The target is a Calx-beta domain-containing protein from Candidatus Rokubacteria bacterium.

Target sequence, whose residues carry no prefix: MNDDVAGNVRFSNASYAVRVSAGTATITVTRSGGSAGGVTVSYATSDGTAVASVDYGATSGTLAFGPGVNSKTFTIPLLNNGGGNRTVTLTLSNPGGGAVLGSPSVAVLTIQPN

Starting antibody Fv, numbered sequentially along its heavy (H:) and light (L:) chains: VH: EVQLVESGGGLVQPGKSLKLSCEASGFTFSESPMHWVRQAPGRGLESVAYISAYGNVTKYADAVKGRFTVSRDNAKNLLFLQMNILKSEDTAMYYCARIKAPRDYWGQGTMVTVSS VL: DIQMTQSPSSLPASLGDRVTINCQASQDIGIHLNWYQQKPGKAPKLLIYYANNLADGVPSRFSGSGSGRDSSFTISSLESEDIGSYYCQQGGSSPKTFGPGTKLEIK

Co-folded model of the target and the binder:
């Protein structure tokens, strides 16, 4: 543990896949390269081939990591539209508390049919 | 190299129709939601229409609902705007755009003038 | 639709000045706020996305801040190439909507 630096925040994966029947997608954001102090990062969804309010619930917010906390999640509601694979773009931005963005800071969620 | 090239603008009388086209290249058009944005001479930017990547969802500014129809042909990388019942307040430069953080693509626009 | 307002509508400034433009949304848009620059005769250019992130190739003298309903855009030291019009834009719902614009001029 590097207790002198705030570290970086990033998505745990560049891509995620979830079946629409799961009802939500859980997205993990990880802190690495340091764990000093509290840090924050904002997250947002945007349309790829999926459409907000049709295929998923538009989701945004801020994750807060306490000192020594290296993992946080947020959830994205899924809406059953009966279509095929559809994608949602996930973006991290606005790191606070001395953190910087790590890689990947942009990821893709694929919503799979049942 | 990304390009969006609008065409089909021109001078048209009120009450008539005009169809704009936009040809896309240099990115995966079929996976991208697309937008039409207009700007009247000397005025600000106004979103006109949105179409989802698959074309199954469209949305319109209140000023054009019921008169304009956005559509796309993903096999040909074409975006369209059918403009019916044109009014003088529709006079504007019309831009084809892919508006998506962190990077937008915009065309150079095609001018539509509605005048008697 | 979400209505966007901007102030000031016109902003005369001198080279080297710190310039600030404010934007308000009619409802909470979170971080879904972008800033655009438009030069006469050109298409708009994305400068800031998600409230405070610089788009590729945008100089560090540009910055943004804010969330919810209120946000601001700042040029730390105005350069001659910065003359043009500036628009905020909400990206949270479609159709996306723009502010009325701020014309930045050398005085």

Every complex here is a model, and every binding outcome is a prediction from such models, not a measurement.

## Trial 1: L:I31V + L:Y50L

L:Ile31, in CDR-L1, grazes the target's Ser42 and Tyr43, while L:Tyr50, in CDR-L2, rests against Ala44 and Thr91. Predicted binding with L:I31V + L:Y50L worsens sharply, so the starting design remains the parent sequence.

The variant cannot be placed reliably on the target. Both side chains shrink, and leucine may cover these strand residues less well than a flat ring, but neither mutation can be blamed individually.

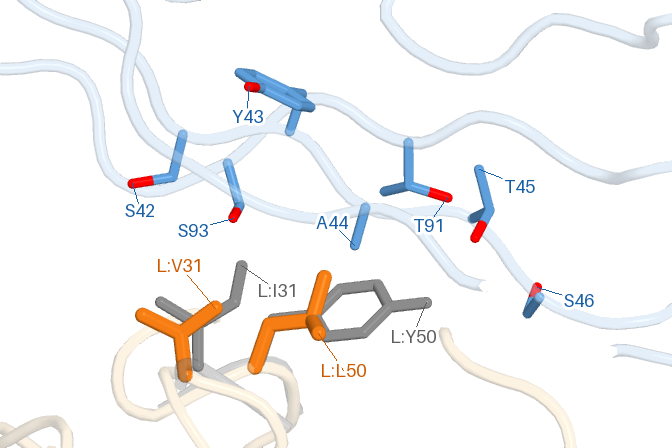
L:I31V + L:Y50L laid onto the parent's pose near Ser42, Tyr43, Ala44 and Thr91, with old side chains gray, new ones orange and target residues blue. Throughout, dashed lines are the polar contacts of just the one model drawn; the text goes by what most predictions agree on, which may be fewer bonds.

## Trial 2: H:Y50F + L:N52S

H:Tyr50, in CDR-H2, hydrogen-bonds to Asp47. L:Asn52, in CDR-L2, lies against Asn94 and hydrogen-bonds to it. Variant H:Y50F + L:N52S behaves in the model as an improved binder and becomes the parent sequence.

Lacking a hydroxyl, H:Phe50 gives up Asp47 and meets Val51, a natural partner for a nonpolar ring. L:Ser52 keeps the hydrogen bond to Asn94. Elsewhere, H:Val57 reaches Val54, H:Lys100 reaches Ser46 and the L:Ile31 backbone bonds to Ser60, while H:Glu31 leaves Thr49 and H:Pro33 loosens from Asp47. Better hydrophobic contact may explain the gain, though the two mutations share the credit.

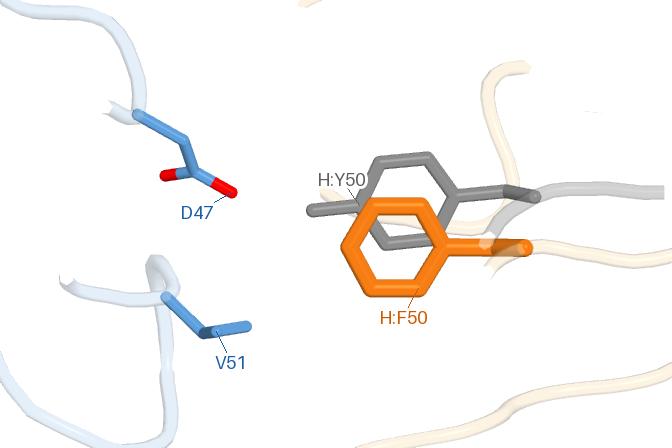
H:Y50F with the target's Asp47 and Val51.

## Trial 3: H:P33Y

H:Pro33, in CDR-H1, only brushes Asp47 and Gly48. Computed for H:P33Y: much weaker binding to the target. The mutation is dropped.

No dependable complex emerges. A lightly touching residue need not have room to grow: tyrosine may crowd this target loop, and removing proline may also loosen the binder's own loop.

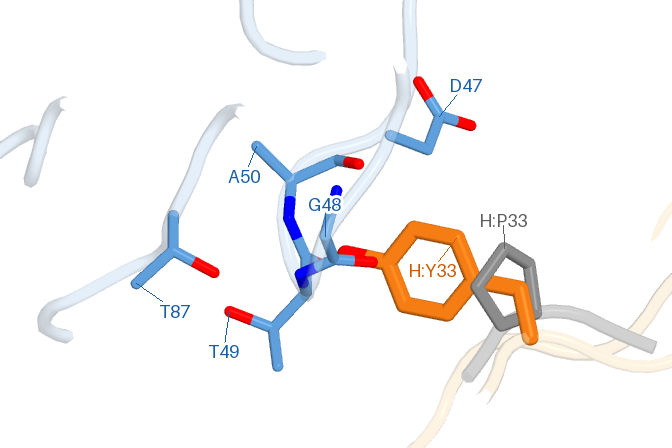
H:P33Y laid onto the parent's pose beside Asp47, Gly48 and Thr49.

## Trial 4: L:G92T

L:Gly92, in CDR-L3, has marginal contact with Ala52 and Ala58. Relative to the parent sequence, L:G92T makes the predicted interaction far weaker, and it is set aside.

The model finds no convincing placement, so contacts offer no explanation. Threonine branches right next to the backbone, which may be awkward at this point in the loop.

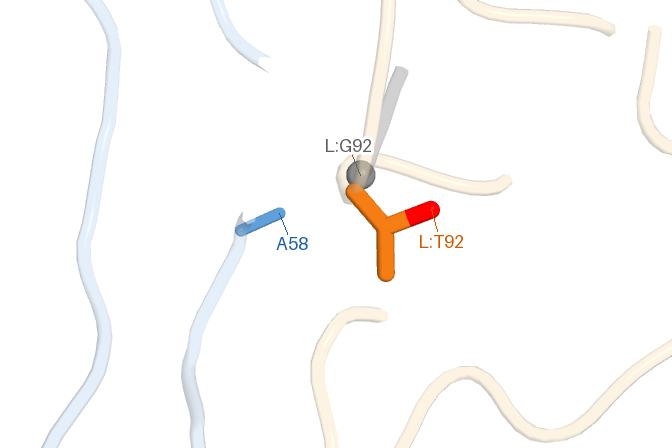
L:G92T laid onto the parent's pose near Ala58.

## Trial 5: H:S52M + L:N53Y

H:Ser52, in CDR-H2, skims Val51. L:Asn53, in CDR-L2, hydrogen-bonds to Ser93 and to the backbone of Asn94, against which it also rests. The expected effect of H:S52M + L:N53Y on affinity is strongly detrimental, and neither mutation is kept.

H:Met52 contacts Val51 and Val54, and L:Tyr53 retains only the bond to Ser93. The binder shifts, gaining light-chain contacts with Ala44, Ser46 and Ser53. However, H:Ala53 and H:Tyr54 both leave Thr49, and H:Tyr54 loses its hydrogen bond to the Asn85 backbone. These losses probably outweigh the gains, and either mutation could be responsible.

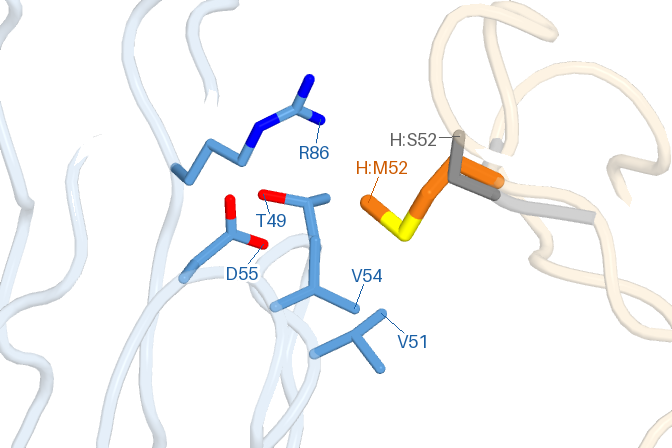
H:S52M with Thr49, Val51 and Val54, the old binder laid onto the new pose.

## Trial 6: L:N53R

Here L:Asn53, with its bonds to Ser93 and the Asn94 backbone, changes alone. Should L:N53R be adopted, the target is predicted to be held far more weakly, so asparagine stays.

The binding position becomes uncertain. Arginine can donate hydrogen bonds, but its polar end probably overshoots partners that a short amide reaches comfortably.

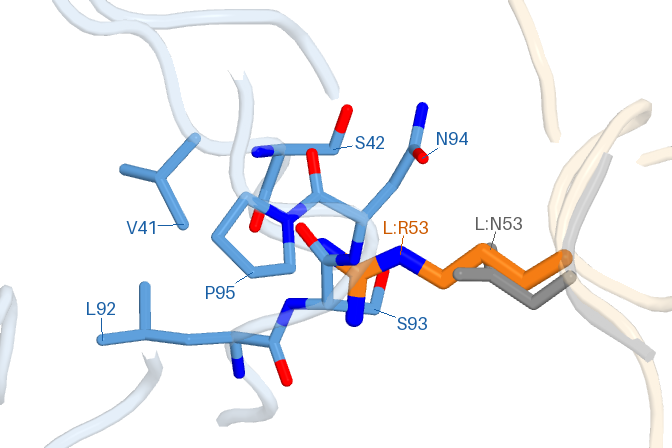
L:N53R laid onto the parent's pose among Ser42, Ser93, Asn94 and Pro95.

## Trial 7: L:N53D

Aspartate now replaces L:Asn53 opposite Ser93 and Asn94. Modeled binding with L:N53D worsens greatly, and the parent sequence stands.

Again there is no trustworthy pose. Aspartate has nearly the shape of asparagine, but it carries a negative charge and its side chain cannot donate a hydrogen bond. Matching size alone appears insufficient here.

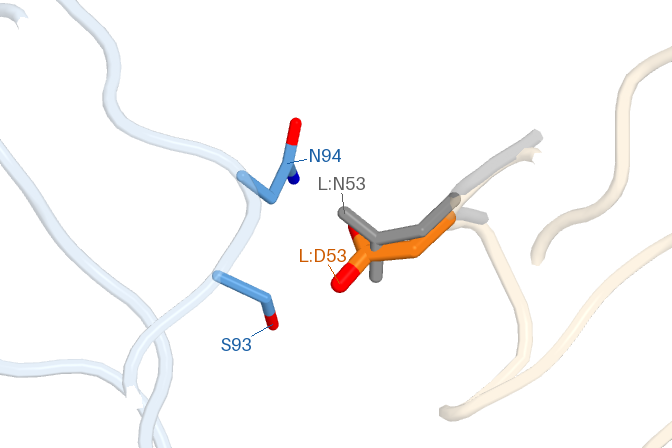
L:N53D laid onto the parent's pose beside Ser93 and Asn94.

## Trial 8: H:A53R

H:Ala53, in CDR-H2, sits against Thr49. Variant H:A53R behaves as a compromised binder in the prediction and is not retained.

H:Arg53 forms a salt bridge with Asp55, but also presses against the like-charged Arg86. The binder moves: H:Phe50 trades Val51 for Val54, H:Pro33 and H:Ser52 pick up Val51 and Val54 respectively, and H:Tyr54 loses both Thr49 and the Asn85 backbone. The salt bridge apparently cannot pay for the nearby repulsion and the displaced tyrosine.

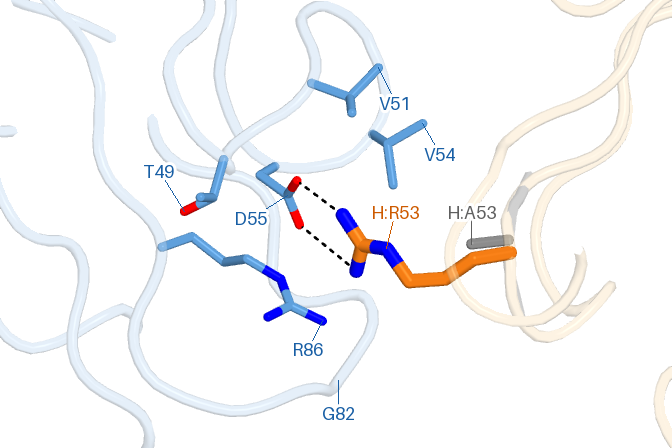
H:A53R with Thr49, Asp55 and Arg86, the old binder laid onto the new pose.

## Trial 9: L:N53E

This mutation offers glutamate to Ser93 and Asn94, the hydrogen-bond partners of L:Asn53. Computed for L:N53E: far weaker binding. It is discarded.

The complex is too uncertain to assign contacts. Glutamate shares aspartate's charge and lack of a donor, and its extra length evidently compensates for neither.

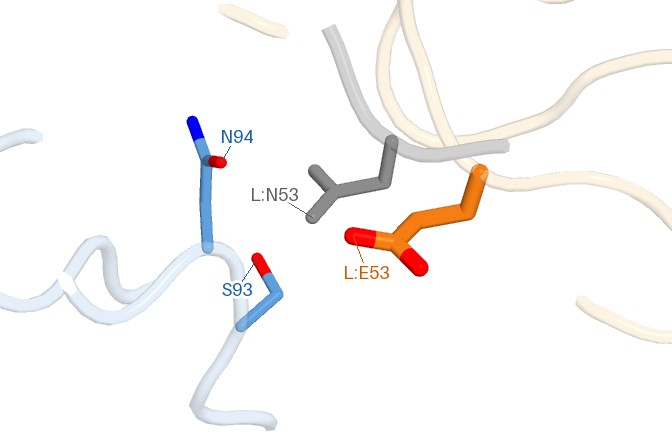
L:N53E with Ser93 and Asn94.

## Trial 10: L:G30N

L:Gly30, in CDR-L1, just reaches Ser60. Relative to the parent sequence, L:G30N makes the modeled interaction much weaker, so glycine remains.

No reliable arrangement is found. The loop may need glycine's flexibility or lack of bulk to approach Ser60, which the backbone of neighboring L:Ile31 binds, but this is conjecture.

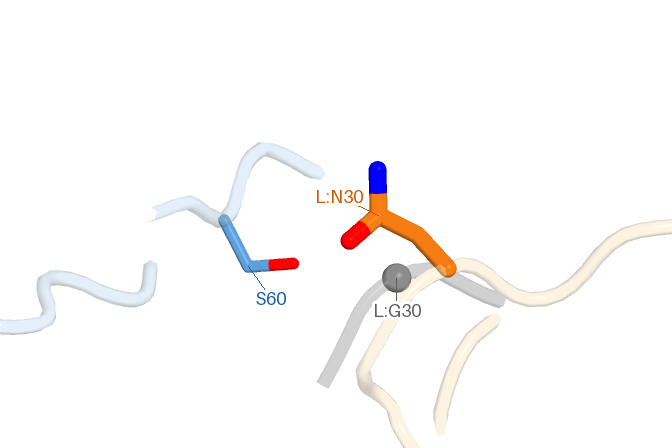
L:G30N laid onto the parent's pose near Ser60.

## Trial 11: L:H32F

L:His32, in CDR-L1, hydrogen-bonds to the Thr45 backbone and lies against Ala58, Thr59 and Ser60. The predicted effect of L:H32F on affinity is severely detrimental, and histidine is kept.

The variant fails to settle convincingly on the target. Phenylalanine preserves a flat ring but has no ring nitrogen for hydrogen bonding, so it would probably cover a polar backbone group without satisfying it.

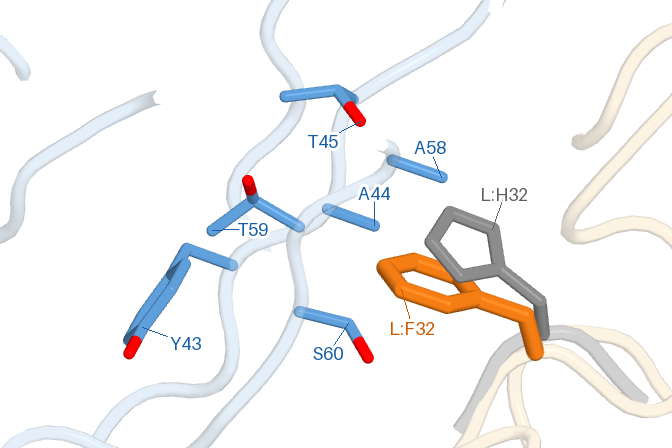
L:H32F laid onto the parent's pose near Thr45, Ala58, Thr59 and Ser60.

## Trial 12: L:I29R

L:Ile29, in CDR-L1, makes only glancing contact with Ser60. Should L:I29R be adopted, the target is expected to be held about equally tightly. The parent sequence stays as it is.

L:Arg29 touches Ser60 just as faintly. So large a chemical change with so little effect suggests that this side chain contributes little to the interface.

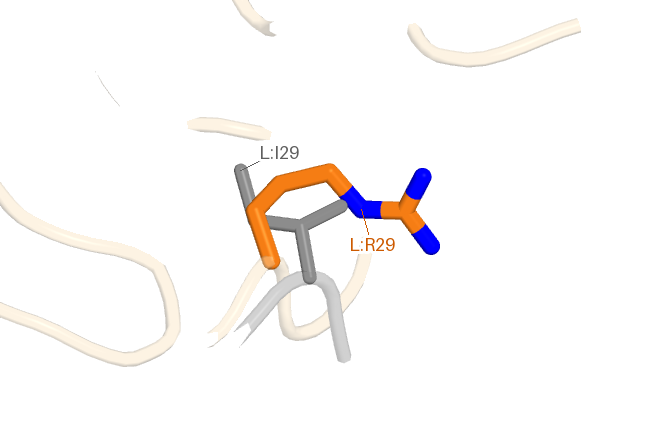
L:I29R, with no target residue close enough to draw.

## Trial 13: L:N53L

Leucine takes the place of L:Asn53, which bonds to Ser93 and Asn94. Predicted binding with L:N53L worsens steeply, and the mutation is rejected.

The model gives no credible pose. Leucine is similarly branched and uncharged, but its side chain forms no hydrogen bonds. Together with the arginine, aspartate and glutamate results, this points to a need for a short, neutral, polar group.

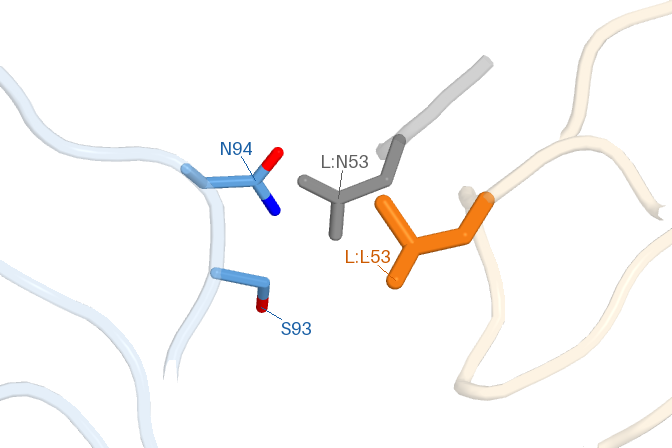
L:N53L with Ser93 and Asn94.

## Trial 14: H:P33L

H:Pro33, in light contact with Asp47 and Gly48, now becomes leucine. Variant H:P33L is modeled as a poorer binder, so proline stays.

H:Leu33 fits against Gly48 and Thr49, but H:Val57 loses Val51, and H:Lys100 no longer rests against Ser46 or Thr89. Added bulk may prop the surfaces apart, which would also fit the greater penalty for the larger tyrosine.

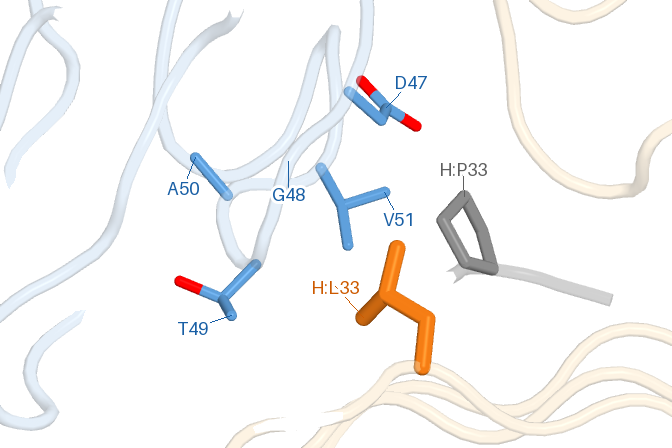
H:P33L with Asp47, Gly48, Thr49 and Val51.

## Trial 15: L:S52R

L:Ser52 hydrogen-bonds to Asn94. Computed for L:S52R: tighter binding to the target. This variant becomes the parent sequence.

L:Arg52 loses the hydrogen bond and only grazes Asn94. Meanwhile, L:Ile31 gains contact with Ala44 and H:Lys100 loses Ser46. The contacts do not clearly explain the improvement, although they suggest that the serine's bond is dispensable.

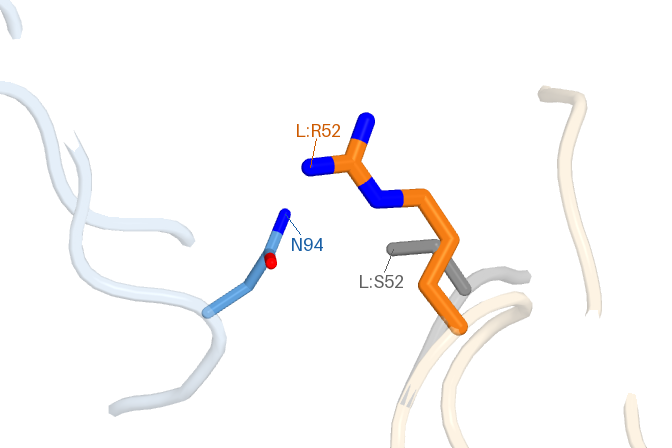
L:S52R with Asn94.

## Trial 16: L:G92K

L:Gly92 still lies at the fringe of Ala52 and Ala58. Relative to the parent sequence, L:G92K makes the predicted interaction stronger, and it is carried forward.

L:Lys92 rests against Ala58, with no salt bridge evident. Its unbranched hydrocarbon stem can plausibly cover the alanine while the charged tip stays in water. Threonine's poor showing, on an earlier parent sequence, may therefore reflect its shape more than any need for glycine.

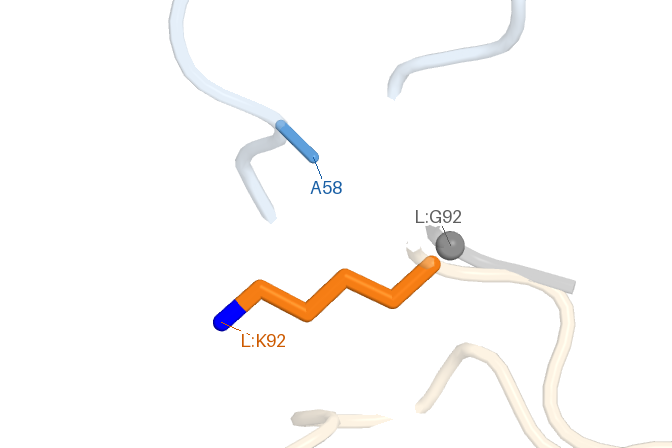
L:G92K with Ala58.

## Trial 17: L:R52Y

In the current parent sequence, L:Arg52 lies against Asn94. The expected effect of L:R52Y on affinity is strongly detrimental, so arginine is retained.

L:Tyr52 finds no lasting partner, and the binder shifts. H:Pro33 gains Val51, H:Phe50 gains Val54 and H:Tyr54 meets Gly83, but H:Ala53 and H:Tyr54 leave Thr49, and the bond to the Asn85 backbone breaks. A rigid ring may fit poorly where smaller or more flexible polar residues are accommodated, with consequences as far away as the heavy chain.

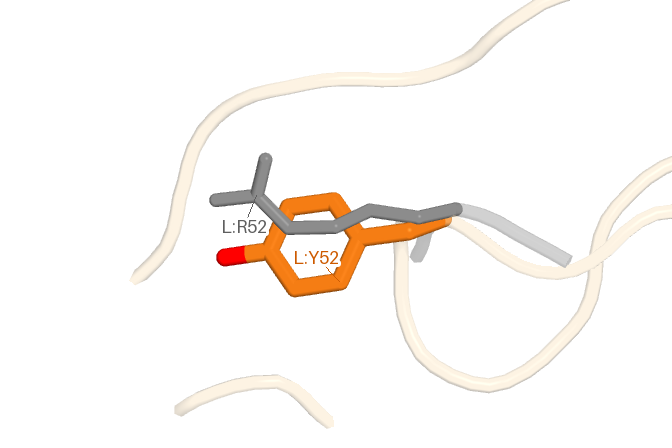
L:R52Y with the old binder laid onto the new pose and no target residue close enough to draw.

## The final design

The best design comes from trial 16 and differs from the start by H:Y50F + L:N52R + L:G92K, with L:52 having passed through serine. It is predicted to bind far better than the starting design, and its interface is modeled with confidence.

Final sequence: VH: EVQLVESGGGLVQPGKSLKLSCEASGFTFSESPMHWVRQAPGRGLESVAFISAYGNVTKYADAVKGRFTVSRDNAKNLLFLQMNILKSEDTAMYYCARIKAPRDYWGQGTMVTVSS VL: DIQMTQSPSSLPASLGDRVTINCQASQDIGIHLNWYQQKPGKAPKLLIYYARNLADGVPSRFSGSGSGRDSSFTISSLESEDIGSYYCQQGKSSPKTFGPGTKLEIK

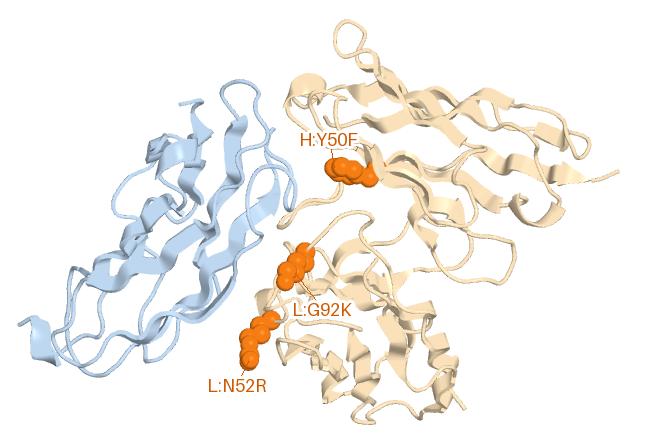
The whole final complex, with the target pale blue, the binder pale orange and side chains that differ from the start shown as orange spheres.

## What this target wants from a binder

On the heavy chain, the predictions favor nonpolar contact with the target's Val51 and Val54, supplied by H:Phe50 and H:Val57. They also favor a small H:Ala53 against Thr49, beside H:Tyr54, which touches Thr49 and bonds to the Asn85 backbone. Every variant that shifts the pose loses these tyrosine contacts and fares worse. H:Lys100, never mutated, adds hydrogen bonds to Thr89 and the Asp47 backbone.

On the light chain, they favor precise polar partners: a short, neutral amide at L:53 for Ser93 and the Asn94 backbone, and a hydrogen-bonding histidine at L:32 for the Thr45 backbone. L:Ile31 covers Ala44 and Ser60, and L:Tyr50 covers Ala44 and Thr91, though these two are tested only together. Long, flexible, basic side chains are favored at L:52 by Asn94 and L:92 by Ala58, without evidence that charge is the reason.

The predictions argue against added bulk at H:33 or L:30, threonine at L:92, tyrosine at L:52, phenylalanine at L:32, and charged or nonpolar replacements at L:53. They also disfavor reaching for Asp55 with an arginine at H:53, since Arg86 lies alongside. Across this interface, new contacts appear worthwhile only when the binder keeps its existing seat on the target.